Shaping a minibinder against a bacterial YokE-like PH domain protein

The target is a bacterial YokE-like PH domain-containing protein: MSNCSVCSVKLKFMNTPTFGAGKLNDGSVICTSCYKKINKINPSIAFKLKKHSLTDIQNLLQEKEETDSSINEKLYEIKAEIKSLNLSNVSTFFGRKEINELPQILAENEKIDHIIQGTYNNGNGILVSTNRRLVFIDKGMIYGLKVEDFPLEKISSIQYETGLILGKVKIHTSGNIASIDNVEKASSRIFAEFVRNKLSKPKEPIAQNSQEPNVLEQIEKLGKLKDSGILTEAEFSEQKAKLLEKL

The starting binder is a helical design of 70 residues: SVEELLKRVDRLYDRAIKYLDFPNDDARDTLKFNFDFQKKQIRANAGSPAFIKLAEGEYDGMWKEFIEEL

Predicted complex (target, then binder):
């Protein structure tokens, strides 16, 4: 009775690659589970397994494990970064499969500054704002991972539209408009305002911003958002009426 | 015949999936991978009587192991 040279599992007919496909150049034998790992990492090595030593295979697997550990560490850092943003409903983002793809999508020095959930091209996903771009990420069960990139320097404007409960974020690029639909209403406004400020060189805020705004100051801000094209006239009137009820 | 052997391999796979206990999904996927690989090799070497005899021996070993695992 022999054992897998990599994981030490007892070799049986059902867990050993058939027809000697699991043999290395020194006659060492690996199980099907280890063979699958090798094949996923580098199919060319798995196809030519008889040309490789046990040391070659151990090094390949160790390099993969070190890479995976690095990805998991990066994921932890990304989740901590998202928590530090103090976004409402942040816990709903951590349940999304798309969050786990961020370590492989984001560049090494890329920092997340905002996230929303929404629908783009009939796919439900997340729209992530970073110091370099907006990126929409959709991980479906059937169609796999879709990633669409909107570099900040190519965005001409960003707008939001709101209905009663849900909103939209519209990203304008050269000749294209991308609409992220079914966004939570307040999130669509906050995201669009945040990104709009980031696209322009921000001016220093007026020192008066240290105080909690009263209703009249909030109405004035709504008017400025309407004038800048972020709110429609109907949206402005609706929100103004809601703020006036608080008086 | 080659077709008969492939049908036997498929039936053994179906029974193994139905009746064996698997500790996790990776174990189920590993079994599927091994059976798919075996069928691919049988098809690729269908013109070699020596290979088909070897494949029948592999099948018999897998059948024996299935019964032992029940």
């Amino acid at each position: 009775m022999s054992n897998c040279s990599v994981c030490s599992v007892k070799l049986k007919f059902m867990n050993t690659p058939t027809f000697g496909a699991g043999k290395l150049n020194d006659g060492s034998v690996i199980c099907t589970s280890c063979y699958k790992k090798i094949n996923k990492i580098n199919p060319s090595i798995a196809f030519k397994l008889k040309k490789h030593s046990l040391t070659d295979i151990q090094n390949l697997l160790q390099e993969k494990e070190e890479t995976d550990s690095s990805i998991n560490e990066k994921l932890y850092e990304i989740k901590a970064e998202i928590k530090s943003l103090n976004l409402s409903n942040v816990s709903t983002f951590f349940g999304r499969k798309e969050i786990n793809e961020l370590p492989q999508i984001l560049a090494e020095n890329e920092k997340i500054d905002h996230i929303i959930q929404g629908t783009y091209n009939n796919g439900n996903g997340i729209l992530v704002s970073t110091n370099r771009r907006l990126v929409f990420i959709d991980k479906g069960m059937i169609y796999g991972l879709k990633v669409e990139d909107f570099p900040l320097e190519k965005i001409s404007s960003i707008q939001y539209e709101t209905g009663l409960i849900l909103g939209k974020v519209k990203i304008h690029t050269s000749g294209n408009i991308a609409s992220i639909d079914n966004v939570e209403k307040a999130s669509s406004r906050i995201f669009a305002e945040f990104v709009r400020n980031k696209l322009s060189k921000p001016k220093e805020p007026i020192a008066q911003n240290s105080q909690e705004p009263n209703v009249l100051e909030q109405i004035e801000k709504l008017g400025k958002l309407k004038d800048s094209g972020i709110l429609t006239e109907a949206e402005f009137s609706e929100q103004k009426a809601k703020l006036l009820e608080k008086l | 015949s080659v077709e008969e052997l492939l049908k036997r391999v498929d039936r053994l796979y179906d029974r193994a999936i139905k009746y064996l206990d698997f500790p996790n999904d990776d174990a189920r996927d590993t079994l599927k991978f091994n059976f798919d690989f075996q069928k691919k090799q049988i098809r690729a070497n269908a013109g070699s009587p020596a290979f088909i005899k070897l494949a029948e021996g592999e099948y018999d070993g897998m059948w024996k192991e299935f019964i032992e695992e029940l």

The target site has two parts. Loops carry K12 through F19 and A21, including hydrophobic F13, M14 and F19, while a more polar helical stretch presents T32, S33, Y35, K36 and N39. All structures and outcomes here are computed, and none comes from an assay. Each variant swaps binder residues in the reference, the best design so far. The first reference is the starting binder, which has no reliable placement on the target.

1. Suppose someone swaps in E58L. Would that be an upgrade for predicted binding? Yes, an upgrade. The binder now takes a definite position, with L58 on helix 3 against target F13, T18 and F19. Leucine probably suits these aromatic surroundings better than a charge that is costly to bury. This variant becomes the reference.

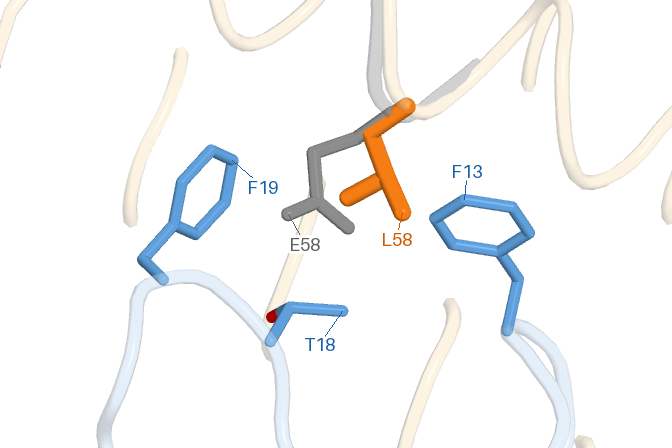
E58L is shown with the old side chain in gray, the new in orange, and target F13, T18 and F19 in blue. Throughout, dashed lines are the polar contacts of just the one model drawn; the text follows the consensus of the predictions, so the two can differ.

2. Are T30W and F51G expected to increase affinity? No, a large decrease is expected, and the reference stays. Binder T30, on helix 2, rests against target T32 and hydrogen-bonds to target K36, while F51 on helix 3 covers target F19. The variant cannot be placed reliably. Tryptophan may crowd the first spot, and glycine leaves no side chain for the second.

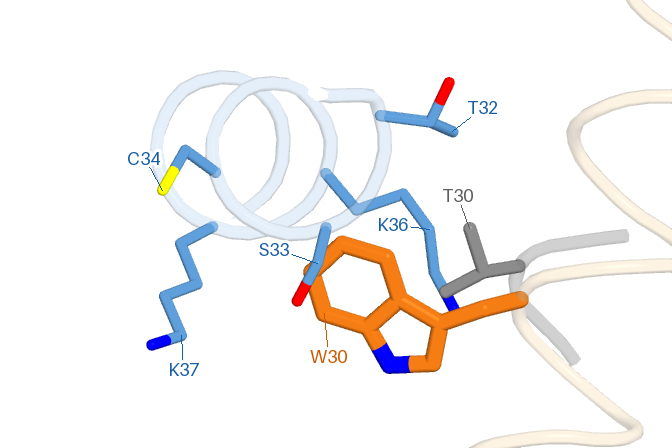
T30W is overlaid on the reference pose near target T32, S33 and K36.

3. Is modelled binding diminished in the variant with T30N and M62F? Yes, diminished, so neither swap is kept. The reference sets M62, on helix 3, against target F13 and M14, and T30 against the target helix. With both changed and the binder's position now uncertain, either swap could be responsible.

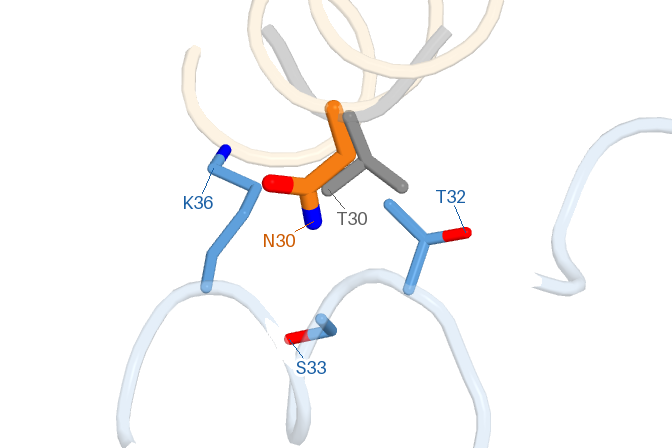
T30N is overlaid on the reference pose beside target T32, S33 and K36.

4. Would swapping in D26E upgrade predicted binding? No, it is more of a wash, and D26 stays. This helix 2 aspartate forms a salt bridge with target K36, whereas the longer glutamate only grazes target S33 and K36. The bridge seems dispensable, at least while the negative charge remains.

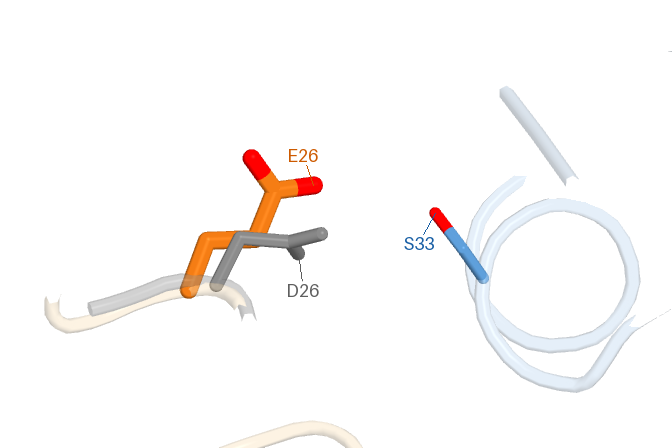
D26E appears near target S33, with the old binder laid onto the new pose.

5. Should we expect D26P and T30K to raise affinity? No, we should expect a steep fall, and the reference stands. Both original residues engage target K36, and the variant finds no dependable position. Lysine may repel that target lysine, while proline removes a complementary charge and could distort helix 2.

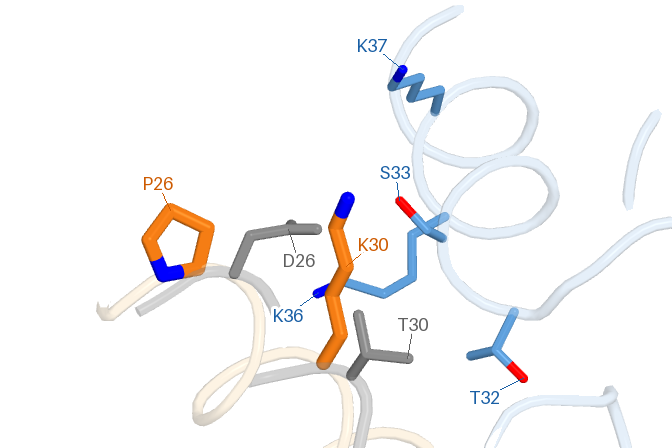
D26P and T30K are overlaid on the reference pose near target T32, S33, K36 and K37.

6. Is computed binding diminished with L5F and T30N? Yes, and the variant, whose placement is uncertain, is set aside. Binder L5, on helix 1, has no consistent contact with the target. Suspicion therefore falls on disturbing T30's hydrogen bond to target K36, although phenylalanine could also upset the binder's own fold.

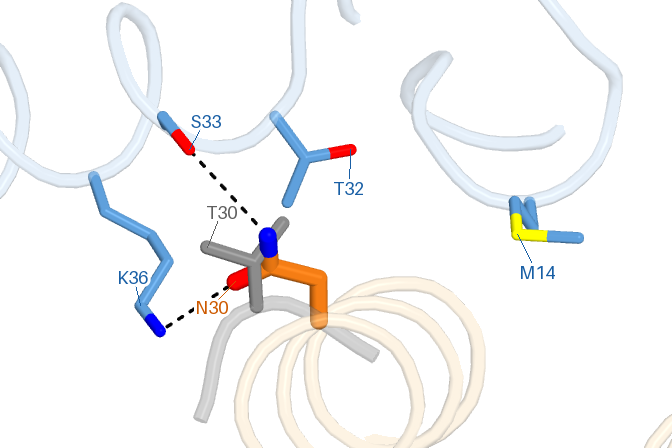
T30N is shown with target M14, T32, S33 and K36.

7. Suppose F37M and M62F go in together. Is that an upgrade for predicted binding? Yes, and both enter the reference. On helix 2, F37 lies against target T18 and A21, while flexible M37 reaches target P17 and Y35 instead. F62 keeps position 62's contact with target F13 but trades target M14 for T18. Binder Q41 also gains hydrogen bonds to target T18, including its backbone. The gain may reflect this wider resettling, and neither swap can claim it alone.

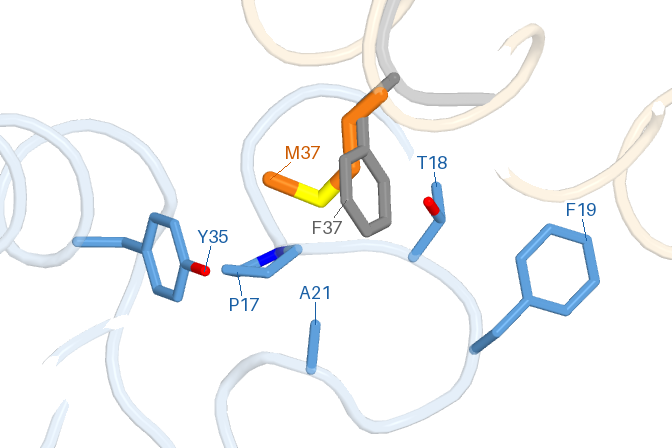
F37M is shown among target P17, T18, F19, A21 and Y35.

8. Are T30N and Q41E expected to increase affinity? No, a large decrease is expected, so both are dropped. Binder Q41, on helix 2, hydrogen-bonds to target T18 and touches target F19, and glutamate cannot donate hydrogen bonds as glutamine does. With T30 also replaced, both parts of the site may suffer, but the variant's position is too uncertain to tell.

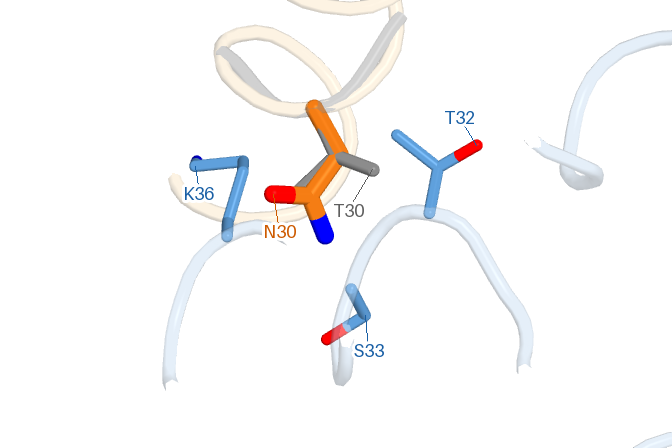
T30N is laid onto the reference pose by target T32, S33 and K36.

9. Is predicted binding diminished in the T30N and Q38L variant? Yes, greatly, with no trustworthy placement, and the reference holds. Binder Q38, on helix 2, leans on target T18 and F19, and T30 on target T32, S33 and K36. Since asparagine at 30 accompanies earlier setbacks too, we learn little about leucine itself.

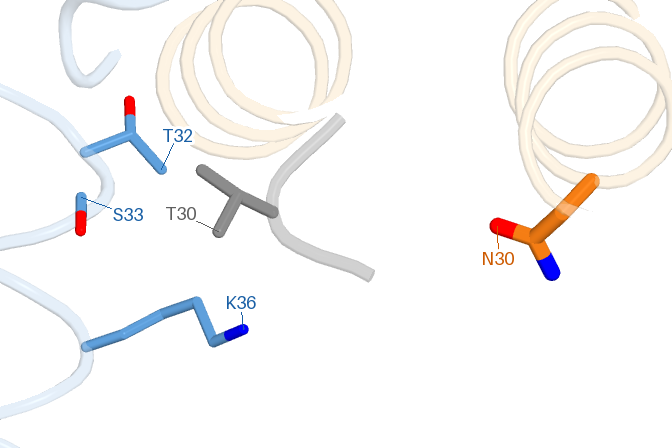
Target T32, S33 and K36 are drawn with T30N, overlaid on the reference pose.

10. What if someone swaps in D26E and M37G: would modelled binding be upgraded? No, it is a severe downgrade without a settled position, and neither swap survives. D26E alone makes little difference in an earlier reference, which points toward M37G. Glycine gives up methionine's reach to target P17 and Y35 and may loosen helix 2.

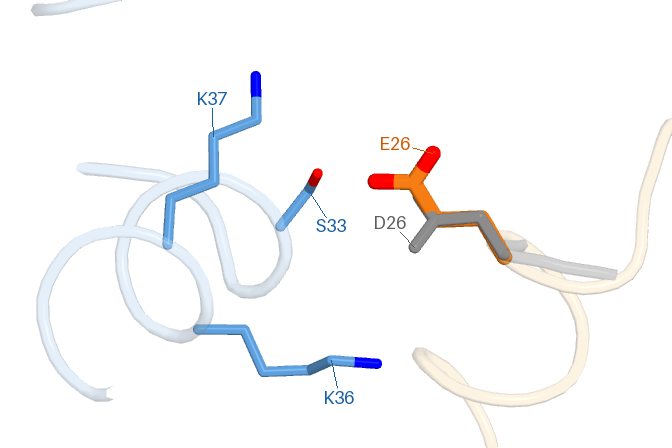
D26E is shown near target S33, K36 and K37.

11. Is affinity expected to rise with T30D and F51V? No, it is expected to drop sharply, leaving the reference unchanged. Aspartate might seem a natural partner for target K36, but it may not reproduce threonine's fit against target T32 and S33. Valine may be too short to cover target F19 as F51 does. Without a credible complex, these remain guesses.

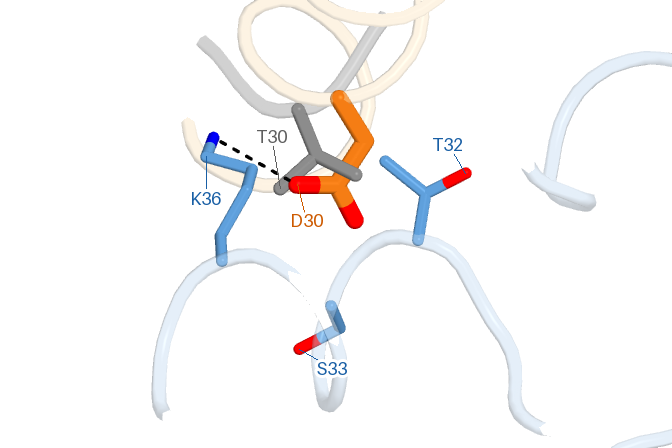
T30D is shown beside target T32, S33 and K36.

12. Do L31V and L58I diminish computed binding? Yes, so the reference stays. On helix 2, V31 touches target M14 as L31 does, but I58 keeps only target F19, losing F13 and T18. Elsewhere, binder L12 and F35 meet target F13, and a hydrogen bond to target T18 passes from binder Q41 to Q38. Binder E65 loses its packing and backbone hydrogen bond with target M14. The losses apparently outweigh the gains.

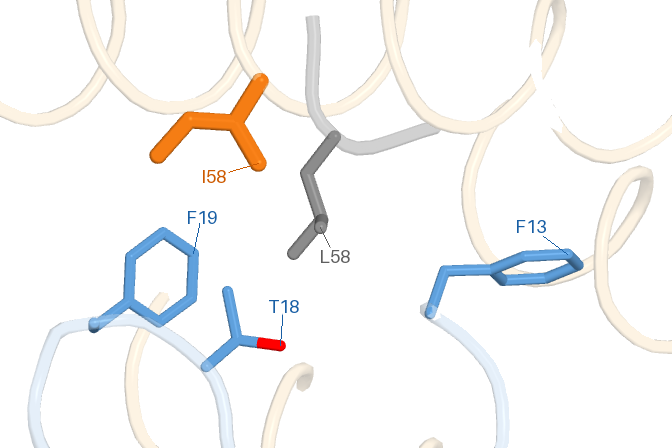
L58I is shown with target F13, T18 and F19.

13. Suppose we swap in Q38F and F62M. Would that upgrade predicted binding? Yes, and this becomes the reference. F38 meets target T18 and F19 as glutamine does, but its ring plausibly suits that aromatic neighbor better. The restored M62 lies against target F13 and M14 rather than F13 and T18, and binder F35 now reaches target M14 too. Either swap may contribute.

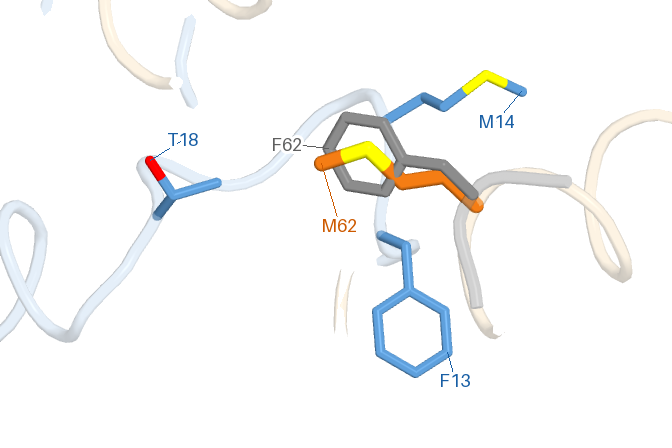
F62M is shown beside target F13, M14 and T18.

14. Are Q41Y and A55I expected to increase affinity? No, a large decrease is expected, and both are discarded. The variant has no clear placement. Tyrosine probably cannot reproduce Q41's hydrogen bonds to target T18, and isoleucine may overfill the space where small A55, on helix 3, meets target F19.

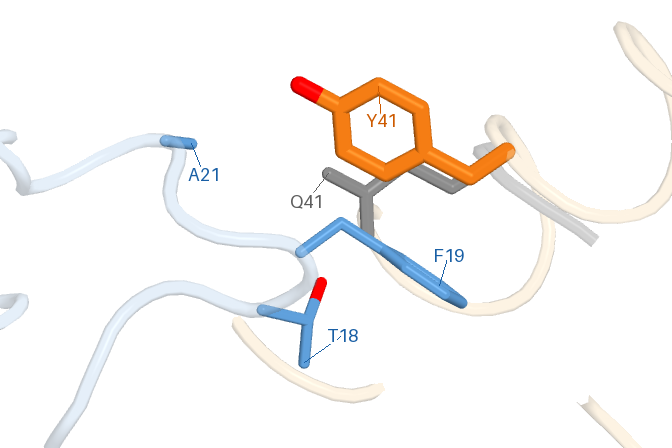
Q41Y is shown near target T18, F19 and A21.

15. Is modelled binding diminished in the F38N variant? Yes, drastically, so F38 stays. This lone swap replaces the ring lying against target T18 and F19 with a short polar amide, and the binder no longer settles reliably. Position 38 appears to need reach and packing surface, which even the earlier glutamine may partly supply.

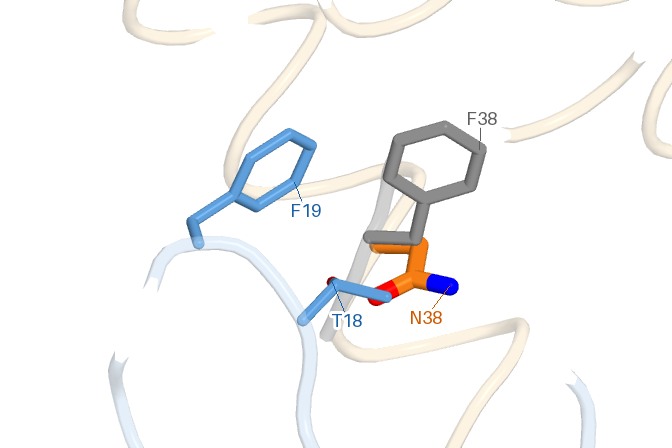
F38N is shown beside target T18 and F19.

16. Suppose L54E and L58I go in. Would that be an upgrade for predicted binding? Yes, and both are kept. On helix 3, L54 only brushes target F19, whereas E54 rests against it, perhaps through its carbon stem with the charge left in water. I58 again gives up target F13 and T18 while keeping F19. Since L58I also appears in a losing pair, its value may depend on context, and the contacts do not fully explain the gain.

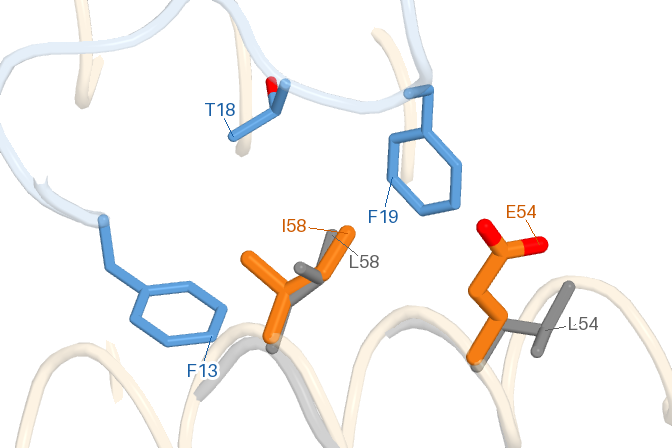
L54E and L58I are shown with target F13, T18 and F19.

The best design is variant 16, which carries F37M, Q38F, L54E and E58I relative to the start. It has a confidently modelled interface and far better predicted binding: SVEELLKRVDRLYDRAIKYLDFPNDDARDTLKFNFDMFKKQIRANAGSPAFIKEAEGIYDGMWKEFIEEL

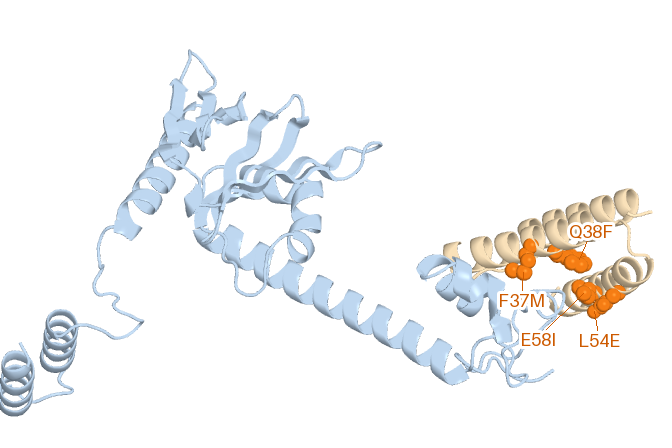
The final complex shows the target in pale blue and the binder in pale orange, with side chains that differ from the start as orange spheres.

What, then, does this target want? The predictions favor a largely hydrophobic cradle around target F19: aromatic rings at binder positions 38 and 51, a small alanine at 55, and leucine or isoleucine at 58, with glutamate accommodated at 54. Single swaps support the choices at 38 and 58 most directly. Binder M37 spans target P17 and Y35, binder F33 lies along the target helix, and binder L31, F35 and M62 gather around target M14.

The favored polar contacts join binder T30 to target K36, Q41 to target T18, and N34 and E65 to the target's loop backbone. Acidic binder D26 and E69 pair with target K36 and K12, respectively.

The predictions argue against glutamate at 58, a short polar residue at 38, and glycine at 37. They also discourage shrinking F51, enlarging A55, or replacing T30 or Q41, though those warnings rest entirely on paired swaps.